The target is the bacterial chemotaxis protein CheW.

Target sequence: MNAVVQTRPHLPAVAPTHAVAVREEPTQYLTFQLAGESFAIGILSIKEIIEYHTLTEVPMMPASVRGVINLRGAVVPVMDLLARFGRPSSEVTKRTCIVIVEIEADEERQVIGVVVDAVNEVLDIDAADIEPPPSFGANIRTDFIQGMGKVKGKFVILLNVHQVLSIDDLQAATAATKENGQHL

Starting minibinder sequence: PSREEKFRIIREALIKYFREQGYSEEDVMYYADLFEEAGNYGYSIDDALDAVAEEAGILAVRLKVVVRKLGL

Predicted starting complex, target first:
Amino acid sequence: MNAVVQTRPHLPAVAPTHAVAVREEPTQYLTFQLAGESFAIGILSIKEIIEYHTLTEVPMMPASVRGVINLRGAVVPVMDLLARFGRPSSEVTKRTCIVIVEIEADEERQVIGVVVDAVNEVLDIDAADIEPPPSFGANIRTDFIQGMGKVKGKFVILLNVHQVLSIDDLQAATAATKENGQHL
Amino acid sequence: PSREEKFRIIREALIKYFREQGYSEEDVMYYADLFEEAGNYGYSIDDALDAVAEEAGILAVRLKVVVRKLGL
Repeated sequence: MNAVVQTRPHLPAVAPTHAVAVREEPTQYLTFQLAGESFAIGILSIKEIIEYHTLTEVPMMPASVRGVINLRGAVVPVMDLLARFGRPSSEVTKRTCIVIVEIEADEERQVIGVVVDAVNEVLDIDAADIEPPPSFGANIRTDFIQGMGKVKGKFVILLNVHQVLSIDDLQAATAATKENGQHL
Repeated sequence: PSREEKFRIIREALIKYFREQGYSEEDVMYYADLFEEAGNYGYSIDDALDAVAEEAGILAVRLKVVVRKLGL
């Protein structure tokens, strides 16, 4: 009868030598103000932030599209987020900014500006501090909301930029600019 | 990456940023050198970015977005 003495294997303390690319949720957000409320978007979607300046109006545009800008030779449509939410627009002030966002729609990258009343800061929000979108009581369509971030005891509305910015209004603004032959 | 490496990487990112914003090469290098000098004095990255933003007359958050996207 052969007795086999088993000892606990001592697992090596060596970490894996490579990381498999894993899609991770954003943990860093730009916070901003819209009509006295705090919103945020993940910074990976943000290209840059610029000061508000006069937009070029595009004829027959939906209320959610405020106009277009020339960003280093590219025509970029600018969305009015409050109008997208079905709310009255804020007035432009010295604090008004345009946040330049890039999203992928229909296998193409689209660059869209969004008007915000003021930008605040870039901060981390742990997944454990993010609650699901509310099922009731939000003044904003719930498919526009990624979640509710708890920051310093207050909630910040985390926007789903792919839903918010994916609309016929942006396509119409781009098409109207091309048909009119305007140079921006 | 070490503190010294982080400052080098960010300095290069700031150079690219200010060029894209249309600053003269003289100003681009001035702001990049200011960032590096702040680091040599012992400033944190955030404090160094605040110093650059103040000198350039821009919101510090504009620089902080650039730097945070580097993943350092």

All structures here are predicted, and every verdict on binding is computed from their interfaces rather than measured.

## Candidate 1

Problem: What does Q21R, in the binder's first helix, do to predicted binding?

Solution: Q21R is favored by the calculation and becomes the incumbent, the design the next candidate is built on and compared with. Q21 hydrogen-bonds to target E48, whereas R21 forms a salt bridge with it. The charge pairing probably outweighs the cost of lying near the target's positive R72. Binder K69 also gains contact with target L44.

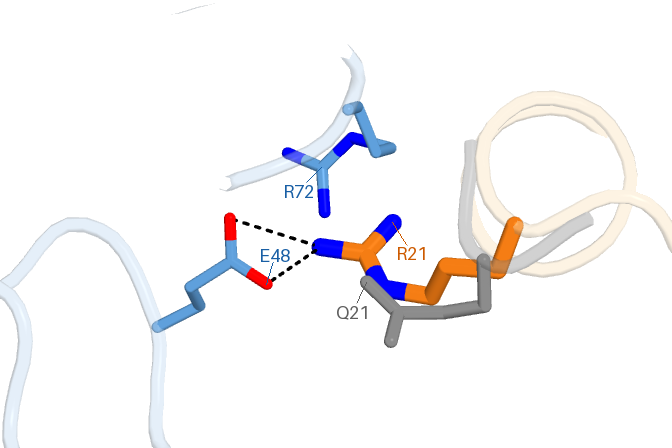
Q21R beside target E48 and R72, with the old side chain gray, the new one orange and target residues blue. Throughout, dashed lines are the polar contacts of just the one model drawn; the discussion ignores those that don't recur across predictions.

## Candidate 2

Problem: How does E20Y + R68L, in the first and fourth helices, compare with the incumbent?

Solution: The calculation strongly disfavors the pair, and it is dropped. In the incumbent, E20 only grazes target R72, while R68 hydrogen-bonds to target Q28 and lies against Q28 and V122. The candidate cannot be placed reliably on the target, so there are no new contacts to read, and neither change can be singled out.

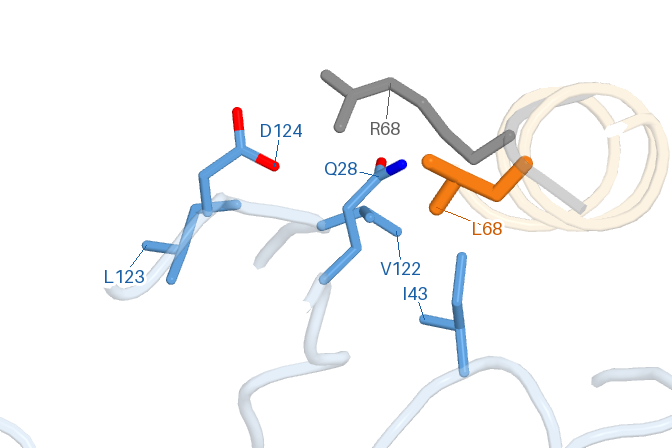
R68L laid onto the earlier pose, with target Q28, I43, V122, L123 and D124.

## Candidate 3

Problem: What follows from K69R in the fourth helix?

Solution: K69R is strongly disfavored, so lysine stays. K69 rests against target I43 and L44 and hydrogen-bonds to the backbone of I46. Arginine keeps that bond but trades the hydrophobic pair for target K47. The binder repositions, bringing its Y30 against target R8, its E37 against target L11 and its R62 into a salt bridge with target E51. These additions apparently do not make up for the altered fit.

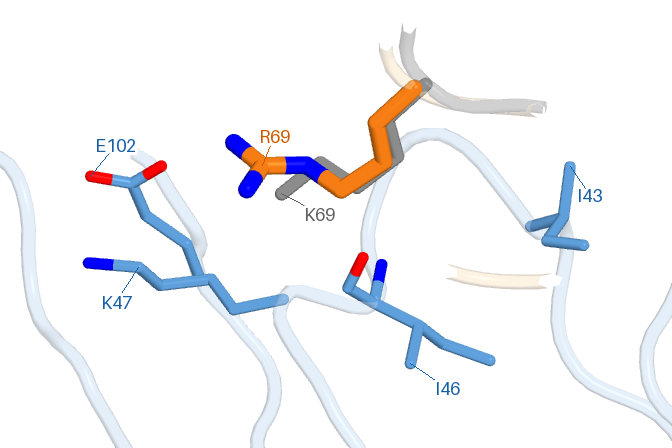
K69R with target I43, I46, K47 and E102, the old binder laid onto the new pose.

## Candidate 4

Problem: Does L59M, in a binder loop, make a difference?

Solution: The calculation is essentially indifferent, and the incumbent stands. L59 only brushes target C97 and V119. Methionine settles against C97 as the binder moves, but this closer contact brings no evident gain.

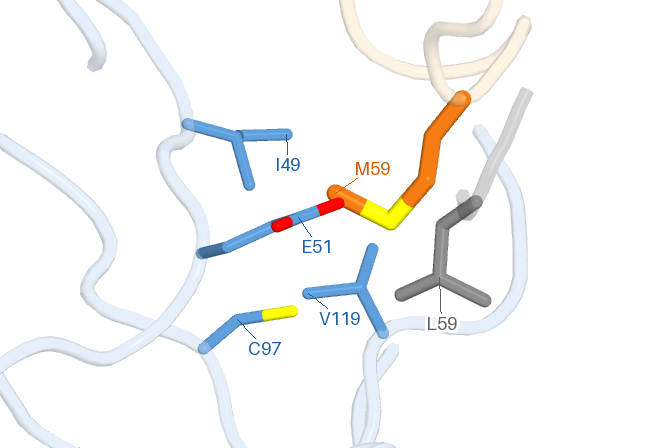
L59M with target I49, E51, C97 and V119.

## Candidate 5

Problem: How does L59W + K69Q fare?

Solution: This pair is heavily disfavored by the calculation and is discarded. W59 makes fuller contact than leucine, lying against target E51 and C97. Q69 hydrogen-bonds to the backbone of target I43 and I46, but lacks lysine's charge and its packing with I43 and L44. Binder R68 also loses its hydrogen bond to target Q28. The lost packing is a plausible cause, though the tryptophan could contribute too.

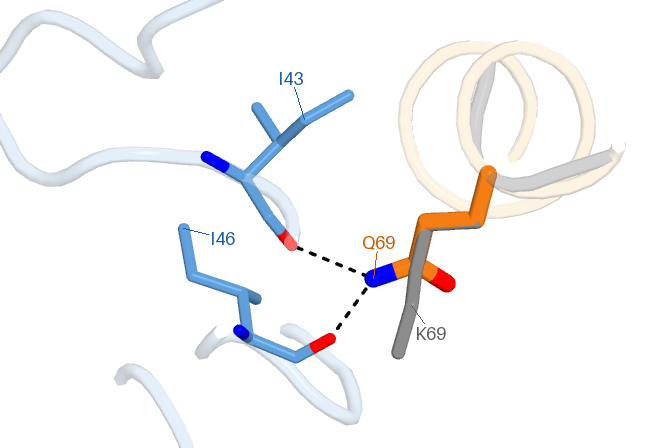
K69Q with target I43 and I46, the old binder laid onto the new pose.

## Candidate 6

Problem: What is the effect of Y41A + R68Y, in the second and fourth helices?

Solution: The calculation favors the pair, and both changes enter the incumbent. Position 41 has no consistent contact with the target as either residue. Y68 gives up arginine's hydrogen bond to target Q28 but still lies against Q28 and V122, with the binder in an adjusted position. A broad ring may suit this strand surface, although an indirect effect of A41 cannot be excluded.

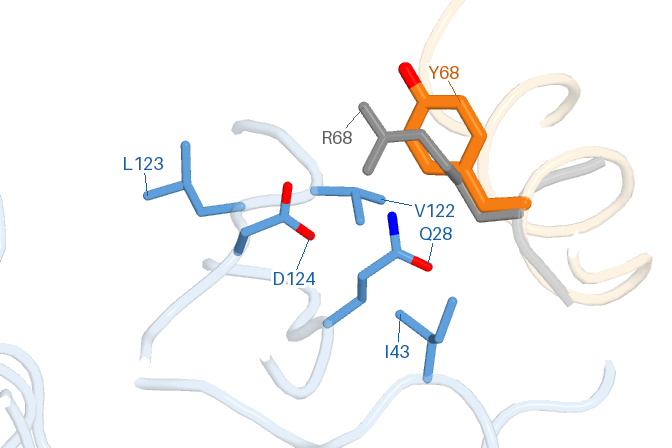
R68Y with target Q28, I43, V122, L123 and D124.

## Candidate 7

Problem: With Y68 now next door, how does K69R compare?

Solution: K69R is disfavored, less severely than before, and is not kept. Arginine retains contact with target I43 and the bond to the I46 backbone but loses L44, while binder V65 picks up I43. Both arginine candidates lose L44, which suggests that the slimmer lysine is better at combining the backbone bond with hydrophobic packing.

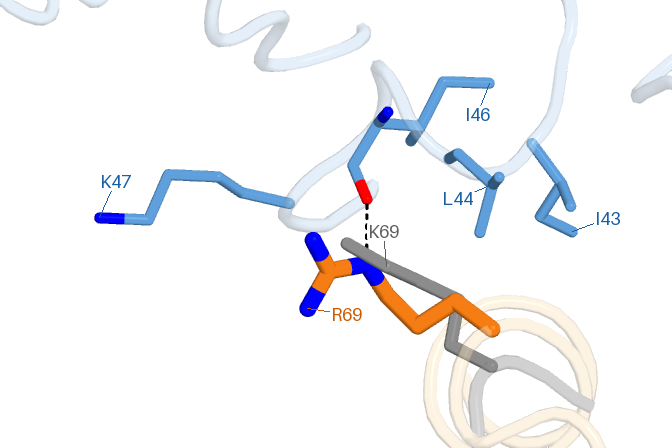
K69R with target I43, L44, I46 and K47.

## Candidate 8

Problem: What happens with R62M in the fourth helix?

Solution: R62M is favored by the calculation and is carried forward. In the incumbent, R62 lies against target I49, hydrogen-bonds to its backbone and forms a salt bridge with E51. Methionine gives up these polar interactions and spreads along target I49, I50 and E51. Covering this isoleucine-rich strand with a flexible nonpolar chain seems to be worth more than the charge pairing.

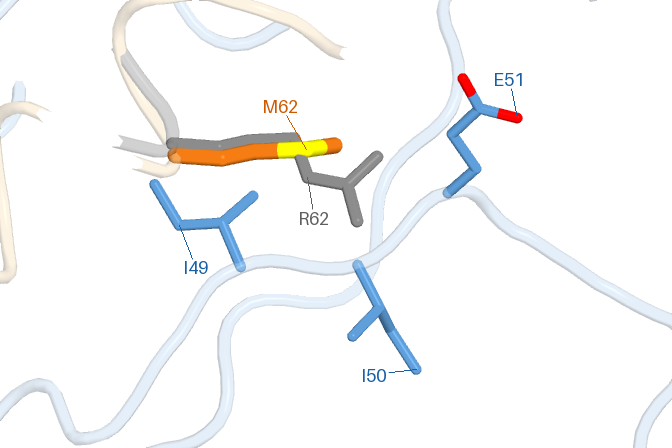
R62M with target I49, I50 and E51.

## Candidate 9

Problem: What does Y68L do on its own?

Solution: The calculation disfavors it by a wide margin, and tyrosine remains. Leucine touches target V122 but no longer Q28. Nearby, binder K69 loses target I43 and L44, and binder V65 swaps target I46 for I43. Arginine and tyrosine both span Q28 and V122, so reach appears to matter more here than hydrophobicity alone.

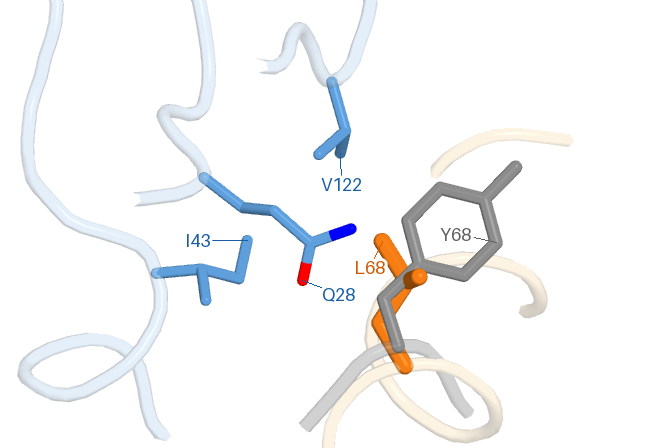
Y68L with target Q28, I43 and V122.

## Candidate 10

Problem: How does E20D, in the first helix, compare?

Solution: E20D is neither favored nor disfavored and is not adopted. Both acids make only glancing contact with target R72, so shortening the side chain while keeping its charge alters little at the interface.

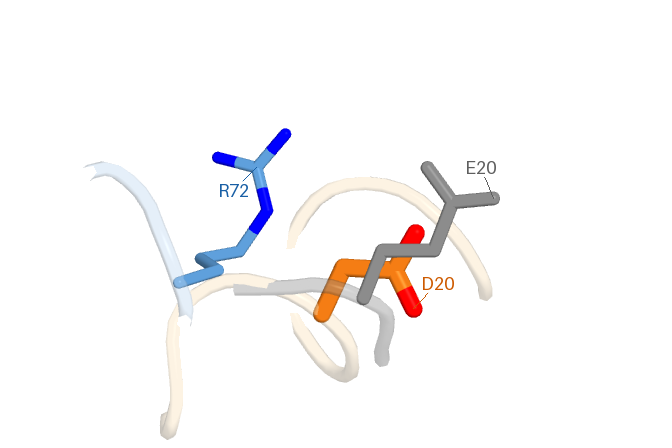
E20D with target R72.

## Candidate 11

Problem: What comes of V66E in the fourth helix?

Solution: The calculation finds little difference, and the incumbent keeps valine. Glutamate could in principle pair with target K47, but like valine it only skims that residue. Binder K69 loses contact with target L44, so that loss alone need not be costly.

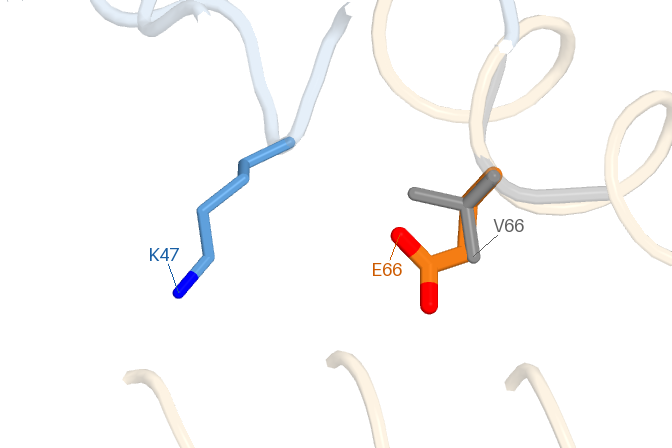
V66E with target K47, the old binder laid onto the new pose.

## Candidate 12

Problem: How does the design respond to R21T?

Solution: R21T is disfavored by the calculation, leaving arginine in place. The salt bridge to target E48 disappears, and the short, neutral threonine finds no lasting target contact. Relief from the like charge of target R72 apparently does not compensate.

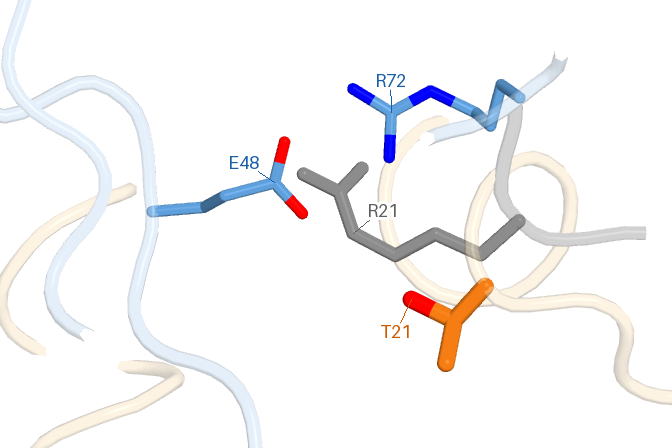
R21T with target E48 and R72.

## Candidate 13

Problem: What is the result of V61N in the fourth helix?

Solution: The calculation strongly disfavors V61N, and valine is retained. V61 nestles against target I49, V119 and E121. Asparagine keeps V119 and E121, adds L30 and hydrogen-bonds to the backbone of N120, but loses I49. Binder V65 gains target I43 and I49, binder Y68 gains I43, and binder K69 loses L44. Despite the added contacts, burying a polar amide among hydrophobic side chains probably costs more than its hydrogen bond returns.

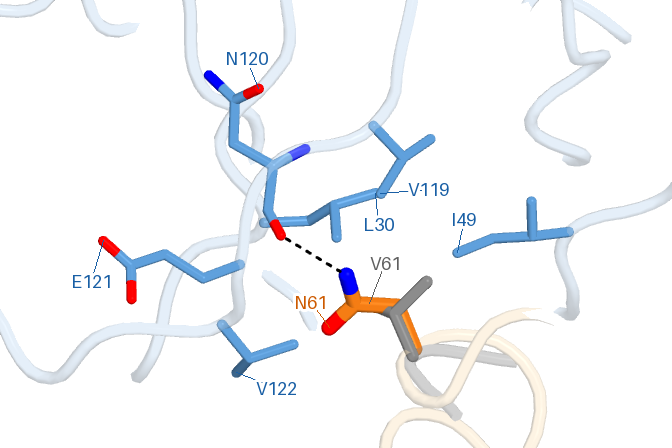
V61N with target L30, I49, V119, N120, E121 and V122.

## Candidate 14

Problem: Does I58M, in a binder loop, alter the prediction?

Solution: I58M is favored by the calculation and joins the incumbent. Neither isoleucine nor methionine touches the target consistently, so the contacts do not explain the gain.

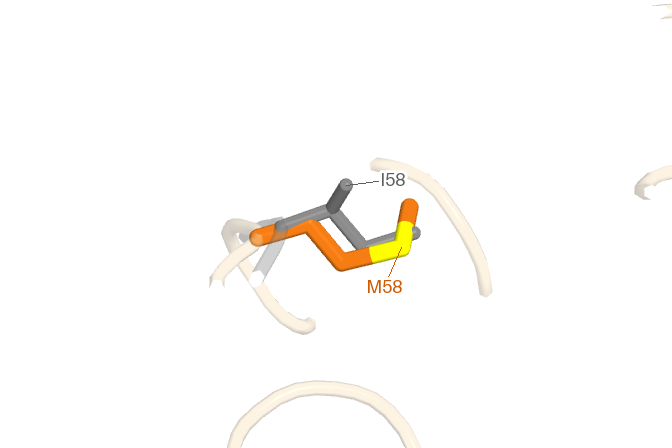
I58M, with no target residue close enough to be drawn.

## Candidate 15

Problem: How does Y68D fare?

Solution: Y68D is heavily disfavored and is set aside. The short, charged aspartate hardly reaches target Q28 and V122, which tyrosine covers, and the binder shifts. Binder K69 loses target I43 and L44, while binder V65 exchanges target I46 for I49. The resemblance to Y68L suggests that a large residue at 68 also helps keep its neighbors seated.

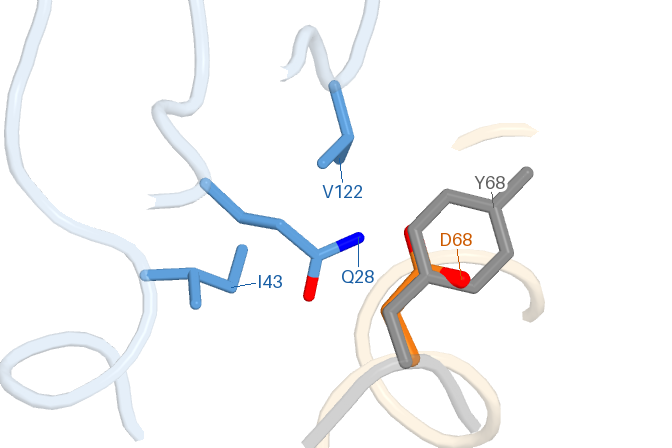
Y68D with target Q28, I43 and V122.

## Candidate 16

Problem: What does R21H do to the design?

Solution: The calculation disfavors R21H, so the incumbent is unchanged. Histidine, shorter and mostly uncharged at neutral pH, makes a hydrogen bond to target E48 in place of the salt bridge. As with the original glutamine, a neutral bond seems to be worth less than arginine's charge pairing.

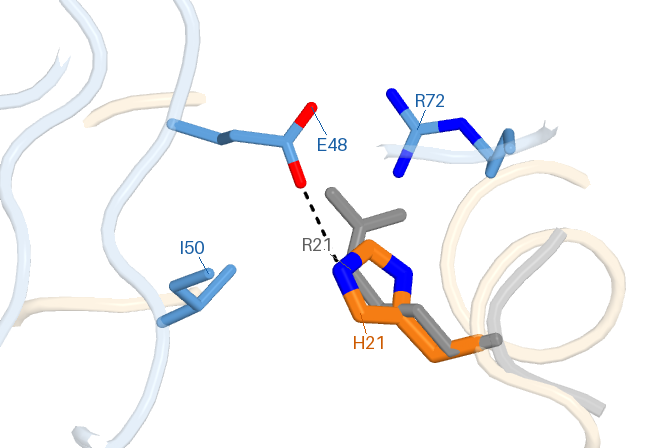
R21H with target E48, I50 and R72, the old binder laid onto the new pose.

## Candidate 17

Problem: How does R21K + L59I compare with the incumbent?

Solution: The pair is strongly disfavored by the calculation and is not kept. In the incumbent, R21 pairs with target E48, and L59 lightly touches target C97 and V119. Lysine preserves the charge and isoleucine the hydrophobicity, yet no trustworthy bound arrangement emerges. Either change could be responsible, so lysine cannot be assumed to stand in for arginine.

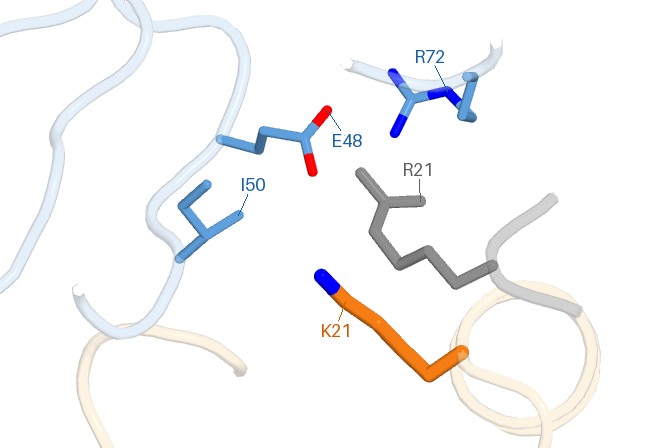
R21K with target E48, I50 and R72.

## The resulting design

The best design overall is candidate 14, carrying Q21R + Y41A + I58M + R62M + R68Y. The calculation strongly favors it over the start and models its interface with confidence.

Final sequence: PSREEKFRIIREALIKYFRERGYSEEDVMYYADLFEEAGNAGYSIDDALDAVAEEAGMLAVMLKVVVYKLGL

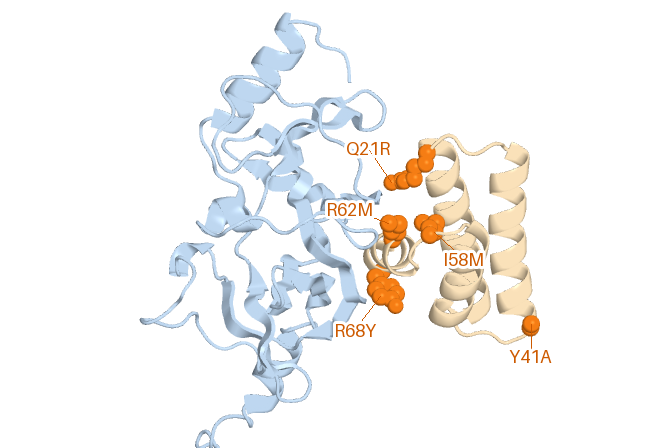
The whole final complex, with the target pale blue, the binder pale orange and side chains that differ from the start as orange spheres.

## What CheW wants from a binder

The predictions favor a largely hydrophobic interface carried by the binder's fourth helix. Position 61 suits a small nonpolar residue, valine, against target I49, V119 and E121. Position 62 suits a flexible nonpolar one, methionine, along target I49 and I50, while binder V65 covers target I46. Position 68 calls for a large side chain spanning target Q28 and V122, with tyrosine in the best design. At 69, lysine is preferred, lying against target I43 and L44 while bonding to the I46 backbone.

From the first helix, the predictions favor arginine at 21, salt-bridged to target E48 despite nearby R72. They also favor methionine at 58, for no visible reason, while A41 is never tested alone. The single changes at binder positions 20, 59 and 66 make little difference.

The calculation argues against shorter neutral residues at 21, a polar amide at 61, leucine or aspartate at 68 and arginine at 69. An added hydrogen bond is no assurance of better predicted binding here, especially when it comes at the expense of hydrophobic packing.